# Side-chain swaps in a minibinder for a RelE/ParE family toxin

The surface covered by the binder ran from a short strand near the target's N-terminus across two helices, with hydrophobic side chains bordered by asparagines and glutamates. The target was a type II toxin-antitoxin system RelE/ParE family toxin from Lentisphaera, possibly one domain of it. The 73-residue binder faced it with its second and third helices. All structures and binding changes here were computed, not measured.

Target sequence: MSNSYKLSNKATQDLIDIMNYTLEEWGSTQVEVYTEQLEHRLQSTSTFPDIGRKHPMLPSHIYYIAEGKHYIFYKKTKTGIEVLRLLHHSVDFIARLSDKL

Starting binder: SELERRIREKLRRILEAVVARGGTRREAVRAAGAYLDRIVSDVPGPITVRSLLAFFLPLDEAERRARERARRQ

A model of the two together, with the target as the first chain:
Amino acid sequence: MSNSYKLSNKATQDLIDIMNYTLEEWGSTQVEVYTEQLEHRLQSTSTFPDIGRKHPMLPSHIYYIAEGKHYIFYKKTKTGIEVLRLLHHSVDFIARLSDKL
Amino acid sequence: SELERRIREKLRRILEAVVARGGTRREAVRAAGAYLDRIVSDVPGPITVRSLLAFFLPLDEAERRARERARRQ
């Protein structure tokens, strides 16, 4: 099946930071485990894009869902989803996402 | 792909350079991450989670091999 998700440039940078941190702290095995979980989550979310939640302080087209210690922020597309950001659950994502505007 | 192969080769060289000058694992991993951050903004095509994993997965082994090589000097 084609595709189902794509990463925005910011989401790709978020993911590189996550992988770098994970490799630095816990090694390549943990990077593999976490990114496989993330891949699975993104594929299933692109199949069922409505499974995500909305937040009243974010624009109505933005959905989010949790995986591990991160929130995945995405919008729906004709082919699935576009991932906008991957932010650690301790981050004030209202401030962070508003700052991008 | 050819782009992916070139990226993996550059990552290996970055790790080897950090190790050769006595750098720590933390420094080597951070240098690799900084390179990836730079090229992602310049690459025209889409990047997937799995393609990024392919760049990170072998870094521990590459660092280990670089340290073994440095020891033989």
């Amino acid at each position: 099946m084609s595709n189902s998700y794509k990463l925005s440039n910011k989401a790709t940078q978020d993911l590189i930071d996550i992988m770098n941190y994970t490799l630095e702290e816990w090694g390549s095995t943990q990077v593999e485990v976490y990114t496989e979980q993330l891949e699975h989550r993104l594929q299933s979310t692109s199949t069922f894009p409505d499974i995500g939640r909305k937040h009243p302080m974010l624009p109505s087209h933005i959905y989010y869902i949790a995986e591990g210690k991160h929130y995945i922020f995405y919008k729906k597309t004709k082919t699935g989803i576009e991932v906008l950001r991957l932010l650690h659950h301790s981050v004030d994502f209202i401030a962070r996402l508003s700052d991008k505007l | 792909s050819e782009l992916e192969r070139r990226i993996r080769e550059k990552l290996r060289r970055i790790l080897e350079a950090v190790v050769a000058r006595g750098g720590t694992r933390r420094e080597a991993v951070r240098a690799a991450g900084a390179y990836l951050d730079r090229i992602v903004s310049d690459v025209p095509g889409p990047i997937t989670v799995r393609s990024l994993l392919a760049f990170f997965l072998p870094l521990d082994e590459a660092e280990r091999r670089a340290r073994e090589r440095a020891r033989r000097q």

## 1. F56S

Under F56S, the predicted interface became much weaker. The phenylalanine, in the binder's third helix, had rested against target M19 and N20, and the mutant could not be placed reliably. A small, polar serine probably left that patch uncovered. The swap was dropped.

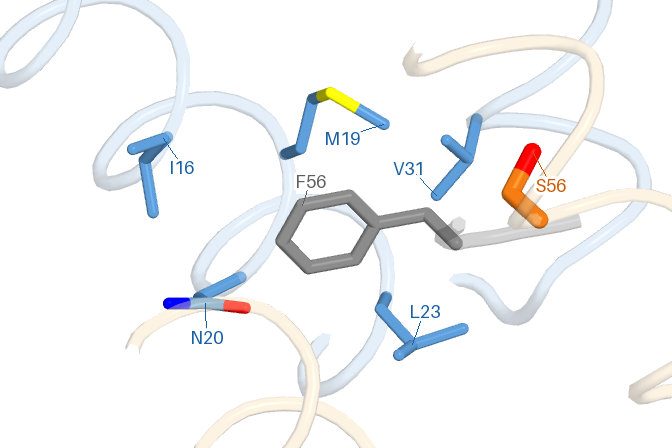
F56S near target I16, M19, N20, L23 and V31, with the old side chain gray, the new one orange and target residues blue. The close-ups each come from a single predicted structure, whose polar contacts are dashed; the text goes by what most predictions agree on, which may be fewer bonds.

## 2. R30Y and G33E

For this binder, R30Y with G33E was predicted to hinder binding, and neither was kept. In the second helix, R30 had only grazed target N20 and E24, and G33 target I16 and N20. The mutant's placement was uncertain. Glutamate may have crowded the space glycine left, though tyrosine could also have been responsible.

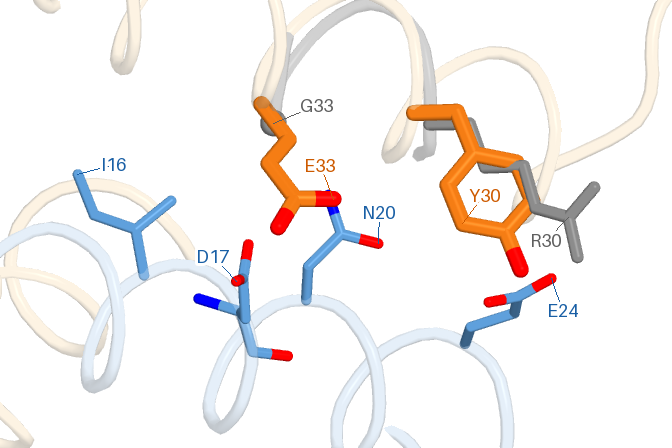
R30Y and G33E laid onto the earlier pose, near target I16, D17, N20 and E24.

## 3. R26E and L36I

With R26E and L36I, the binder was expected to bind far less tightly. In the second helix, R26 had formed a salt bridge with target E24, while L36 lay against target I16. No dependable bound arrangement emerged. Charge reversal beside a glutamate was a plausible cause, but was not tested alone. The pair was discarded.

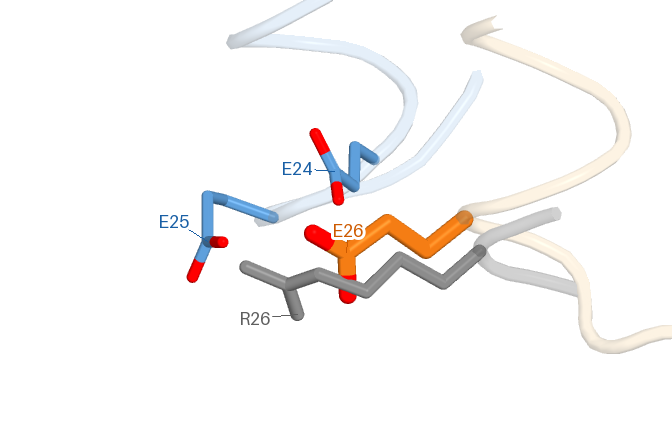
R26E laid onto the earlier pose, near target E24 and E25.

## 4. V29I and L36I

The V29I and L36I mutant's affinity was estimated to be far higher than that of the starting design. Binder V29 had touched target N20 and L23; the larger isoleucine kept L23, reached E24 and made a backbone hydrogen bond with N20. Position 36 still met target I16, now joined by binder D37, and binder L57 gained target S28.

Fuller coverage may explain the gain, though neither swap was isolated. L36I appeared here too, which cast suspicion on R26E in the previous mutant. Both new isoleucines were carried forward.

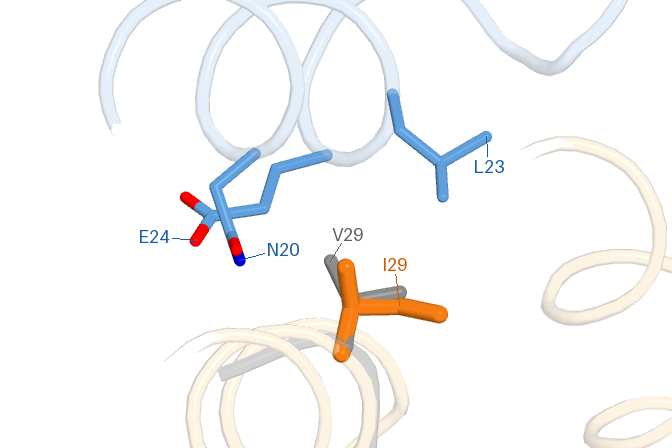
V29I near target N20, L23 and E24.

## 5. R26V and I36M

Upon R26V and I36M, the complex was predicted to form much less readily, so both were dropped. Binder R26 had by then bridged target E24 and E25, and I36 touched target I16. The mutant had no trustworthy placement. Valine cannot pair with acids, and both mutants lacking R26 fared badly, although both also changed position 36.

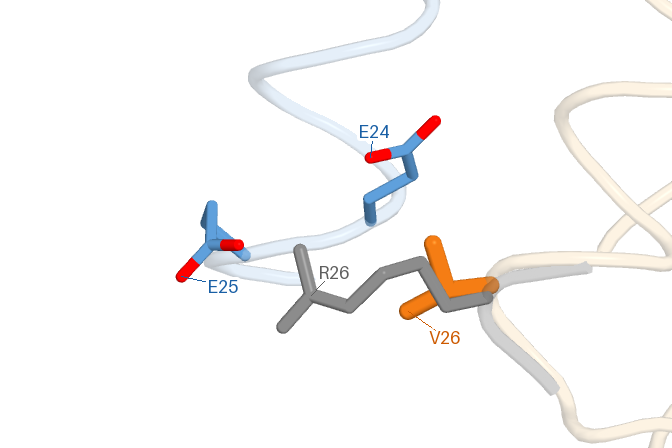
R26V laid onto the earlier pose, near target E24 and E25.

## 6. L53N and D60A

Predicted binding after L53N and D60A was far worse than that of the best design so far. In the third helix, L53 had nestled against target V31, E32 and T35, while D60 touched target L23 and hydrogen-bonded to the S28 backbone. How the mutant sat was unclear. Burying a polar amide, losing that hydrogen bond, or both could have been costly. Neither swap stayed.

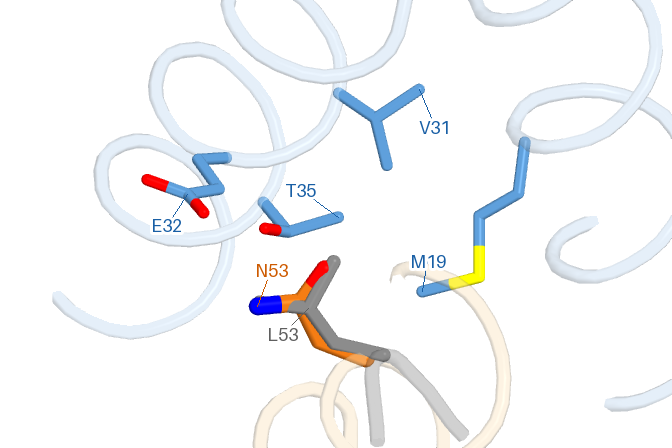
L53N near target M19, V31, E32 and T35.

## 7. T48I

Under T48I, the modelled interface became stronger, and the swap was kept. At the start of the third helix, threonine had touched target Y5; isoleucine met L7 instead as the binder shifted. Binder D37 gained hydrogen bonds to target N9. Meanwhile, binder R26 lost its bridge to target E25, I29 left target L23, and R25 traded its hydrogen bond to L23 for side-by-side contact. The benefit may have come from the overall repositioning as much as from isoleucine itself.

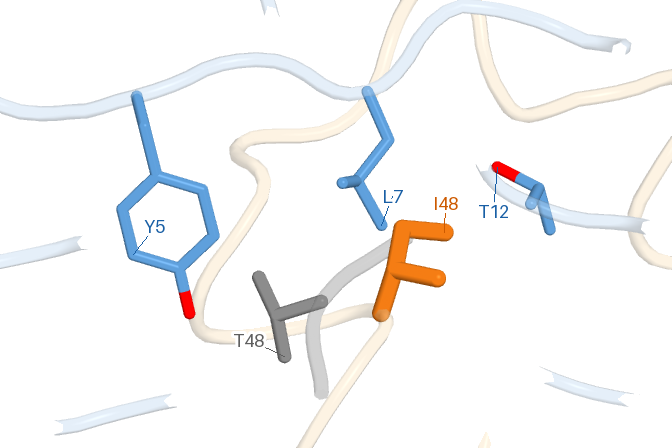
T48I near target Y5, L7 and T12.

## 8. S51A and P58A

For this binder, S51A with P58A was predicted to help binding, and both were carried forward. Neither third-helix position touched the target consistently, before or after. Alanine favors helices more than serine or proline does, so the pair may have steadied this one. Binder L52 gained target L15, F56 gained L23, and R25 hydrogen-bonded to target N20, while R25 and L59 lost L23.

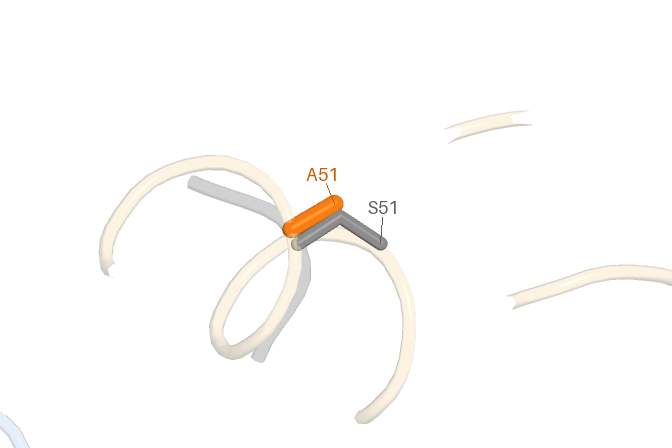
S51A, with no target residue close enough to draw.

## 9. L57F and D60Q

With L57F and D60Q, the binder was expected to bind about as tightly as the best design so far. Phenylalanine kept leucine's contacts with target S28 and E32 and added V31, while glutamine touched target L23 as aspartate had. The extra reach brought no evident benefit, and the pair was left out.

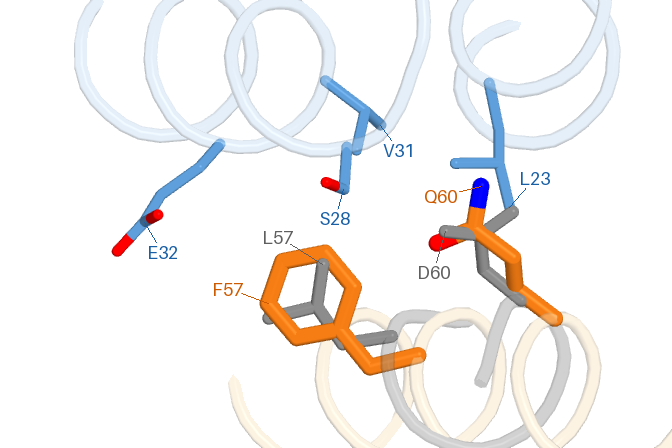
L57F and D60Q near target L23, S28, V31 and E32.

## 10. V40I and L52V

The V40I and L52V mutant's estimated affinity was close to that of the best design so far, which stayed unchanged. Binder position 40 added target T12 to L7 and N9. The shorter valine at 52 held target L15 and M19 but lost I16, while binder L53 picked up M19. Gains and losses may have cancelled.

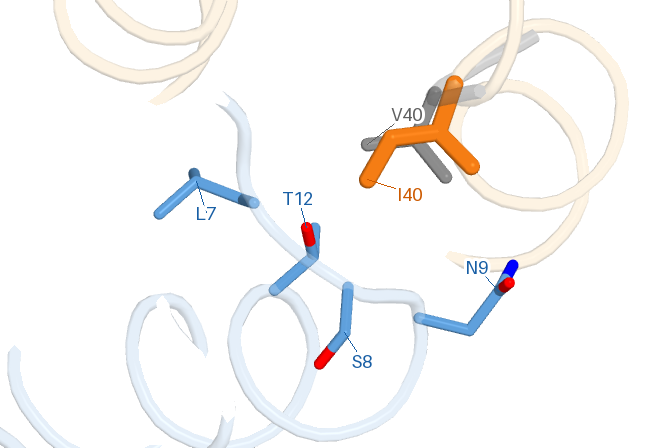
V40I near target L7, S8, N9 and T12.

## 11. R25K and I48T

Upon R25K and I48T, the complex was predicted to form about as readily, and neither was adopted. Lysine preserved the salt bridge to target E24 but lacked arginine's hydrogen bond to N20, and binder L52 lost target L15. Threonine at 48 still touched target L7, suggesting that this contact did not require isoleucine.

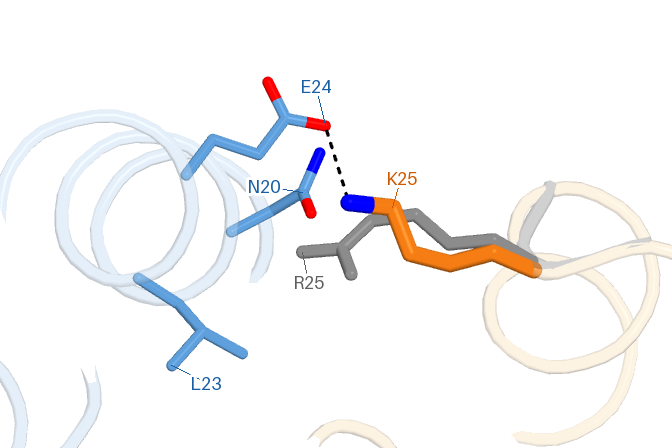
R25K near target N20, L23 and E24.

## 12. L53A

Predicted binding after L53A was on par with that of the best design so far, which retained leucine. Alanine kept target T35 but lost V31 and E32. Binder R50 gained a salt bridge to target E39 and D60 a hydrogen bond to target S28, perhaps compensating. Lost bulk at 53 therefore seemed an unlikely sole explanation for mutant 6.

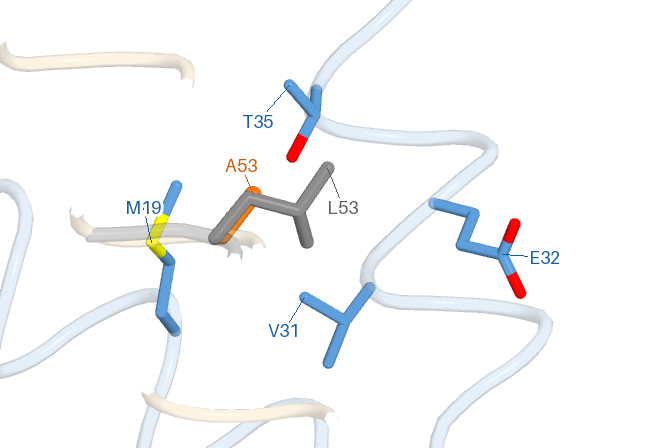
L53A near target M19, V31, E32 and T35.

## 13. D37Q and L57E

Under D37Q and L57E, the modelled interface became neither stronger nor weaker. Glutamine maintained hydrogen bonding with target N9 and added a bond to its backbone. Glutamate gave up leucine's contacts with target S28 and E32, placing a like charge near E32. Binder D60 engaged target S28, and F56 lost L23. These effects may have balanced, and the pair was not kept.

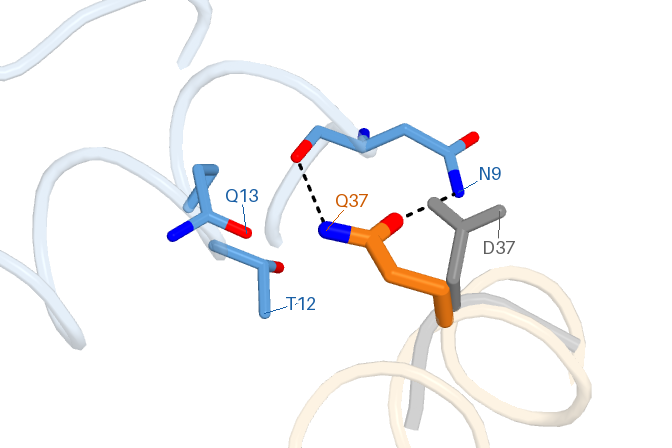
D37Q near target N9, T12 and Q13.

## 14. D37R and I48T

For this binder, D37R with I48T was predicted to be binding-neutral, and was set aside. Arginine kept the backbone hydrogen bond with target N9, lost the other, reached T12 and hydrogen-bonded to Q13. Threonine again met target L7. Position 37 seemed to accept polar side chains of either charge.

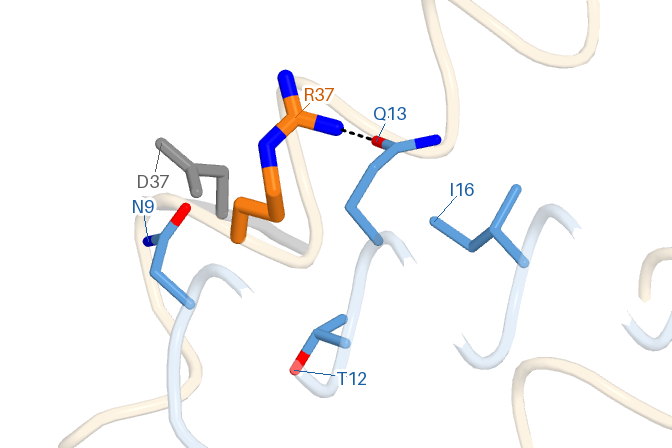
D37R near target N9, T12, Q13 and I16.

## 15. S1D and K10E

With S1D and K10E, the binder was expected to bind about as tightly. Neither the binder's N-terminal residue nor position 10 in its first helix made lasting target contact, which probably explained why added negative charge mattered little. Neither swap was retained.

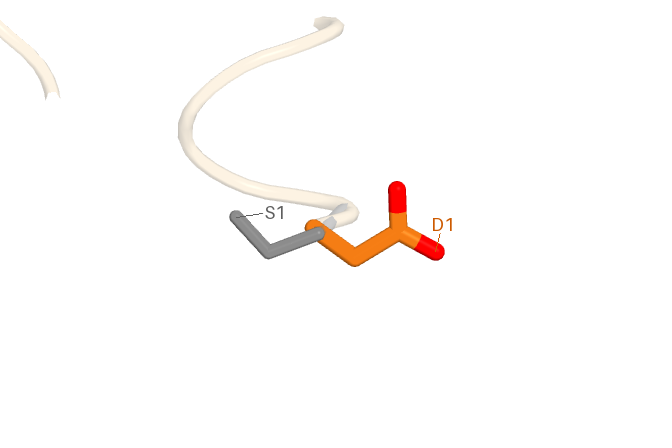
S1D, with no target residue close enough to draw.

## 16. E16A and V49L

The E16A and V49L mutant's affinity was estimated to be near that of the best design so far, so it went no further. Binder position 16, in the first helix, stayed off the interface. Leucine at 49 kept target E39 but exchanged Y5 for L15 and T35, apparently an even trade.

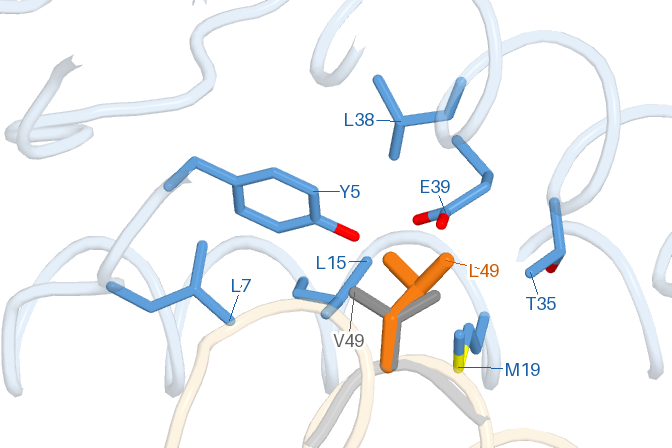
V49L near target Y5, L7, L15, M19, T35, L38 and E39.

## 17. V40I and V49I

Upon V40I and V49I, the complex was predicted to form about as readily, and both were left out. Binder I40 again added target T12. I49 kept target Y5 and exchanged E39 for L15, while binder R50 bridged to E39. Slightly larger hydrophobic side chains seemed to fit without adding much.

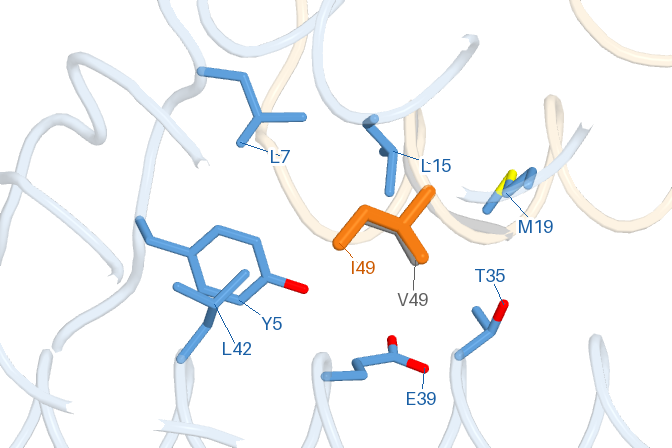
V49I near target Y5, L7, L15, M19, T35, E39 and L42.

## What this target wants from a binder

The best design overall was mutant 8, carrying V29I, L36I, T48I, S51A and P58A. Its modelled interface was confident, and its predicted binding far exceeded that of the starting design.

Final binder: SELERRIREKLRRILEAVVARGGTRREAIRAAGAYIDRIVSDVPGPIIVRALLAFFLALDEAERRARERARRQ

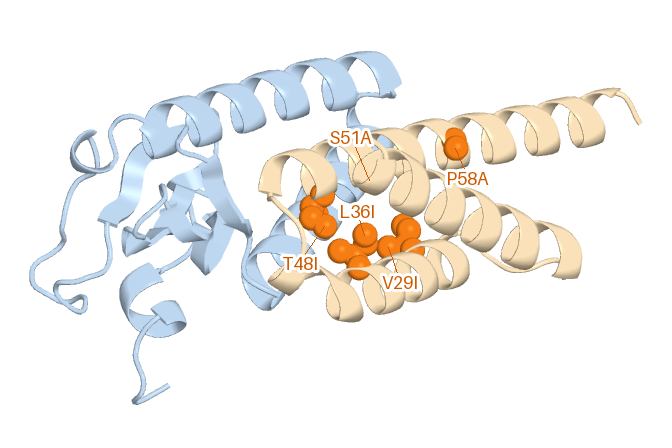
The final complex, with the target pale blue, the binder pale orange and side chains that differ from the start as orange spheres.

The predictions favored a hydrophobic center, with binder F56 over target I16, M19, N20 and L23, flanked by L52 and L53, and I29 against target N20. They also favored helix-forming alanines at 51 and 58, tested together. Near the target's strand, aliphatic side chains suited binder positions 40, 48 and 49, although threonine could serve at 48. Binder S41 and G45 added backbone hydrogen bonds with target K6 and Y5.

At the edges, the predictions favored positive charge at binder positions 25 and 26, near target E24, and a polar side chain at 37 for target N9. They argued most directly against serine at 56. On the less certain evidence of paired swaps, they also argued against removing R26, combining Y30 with E33, or combining N53 with A60.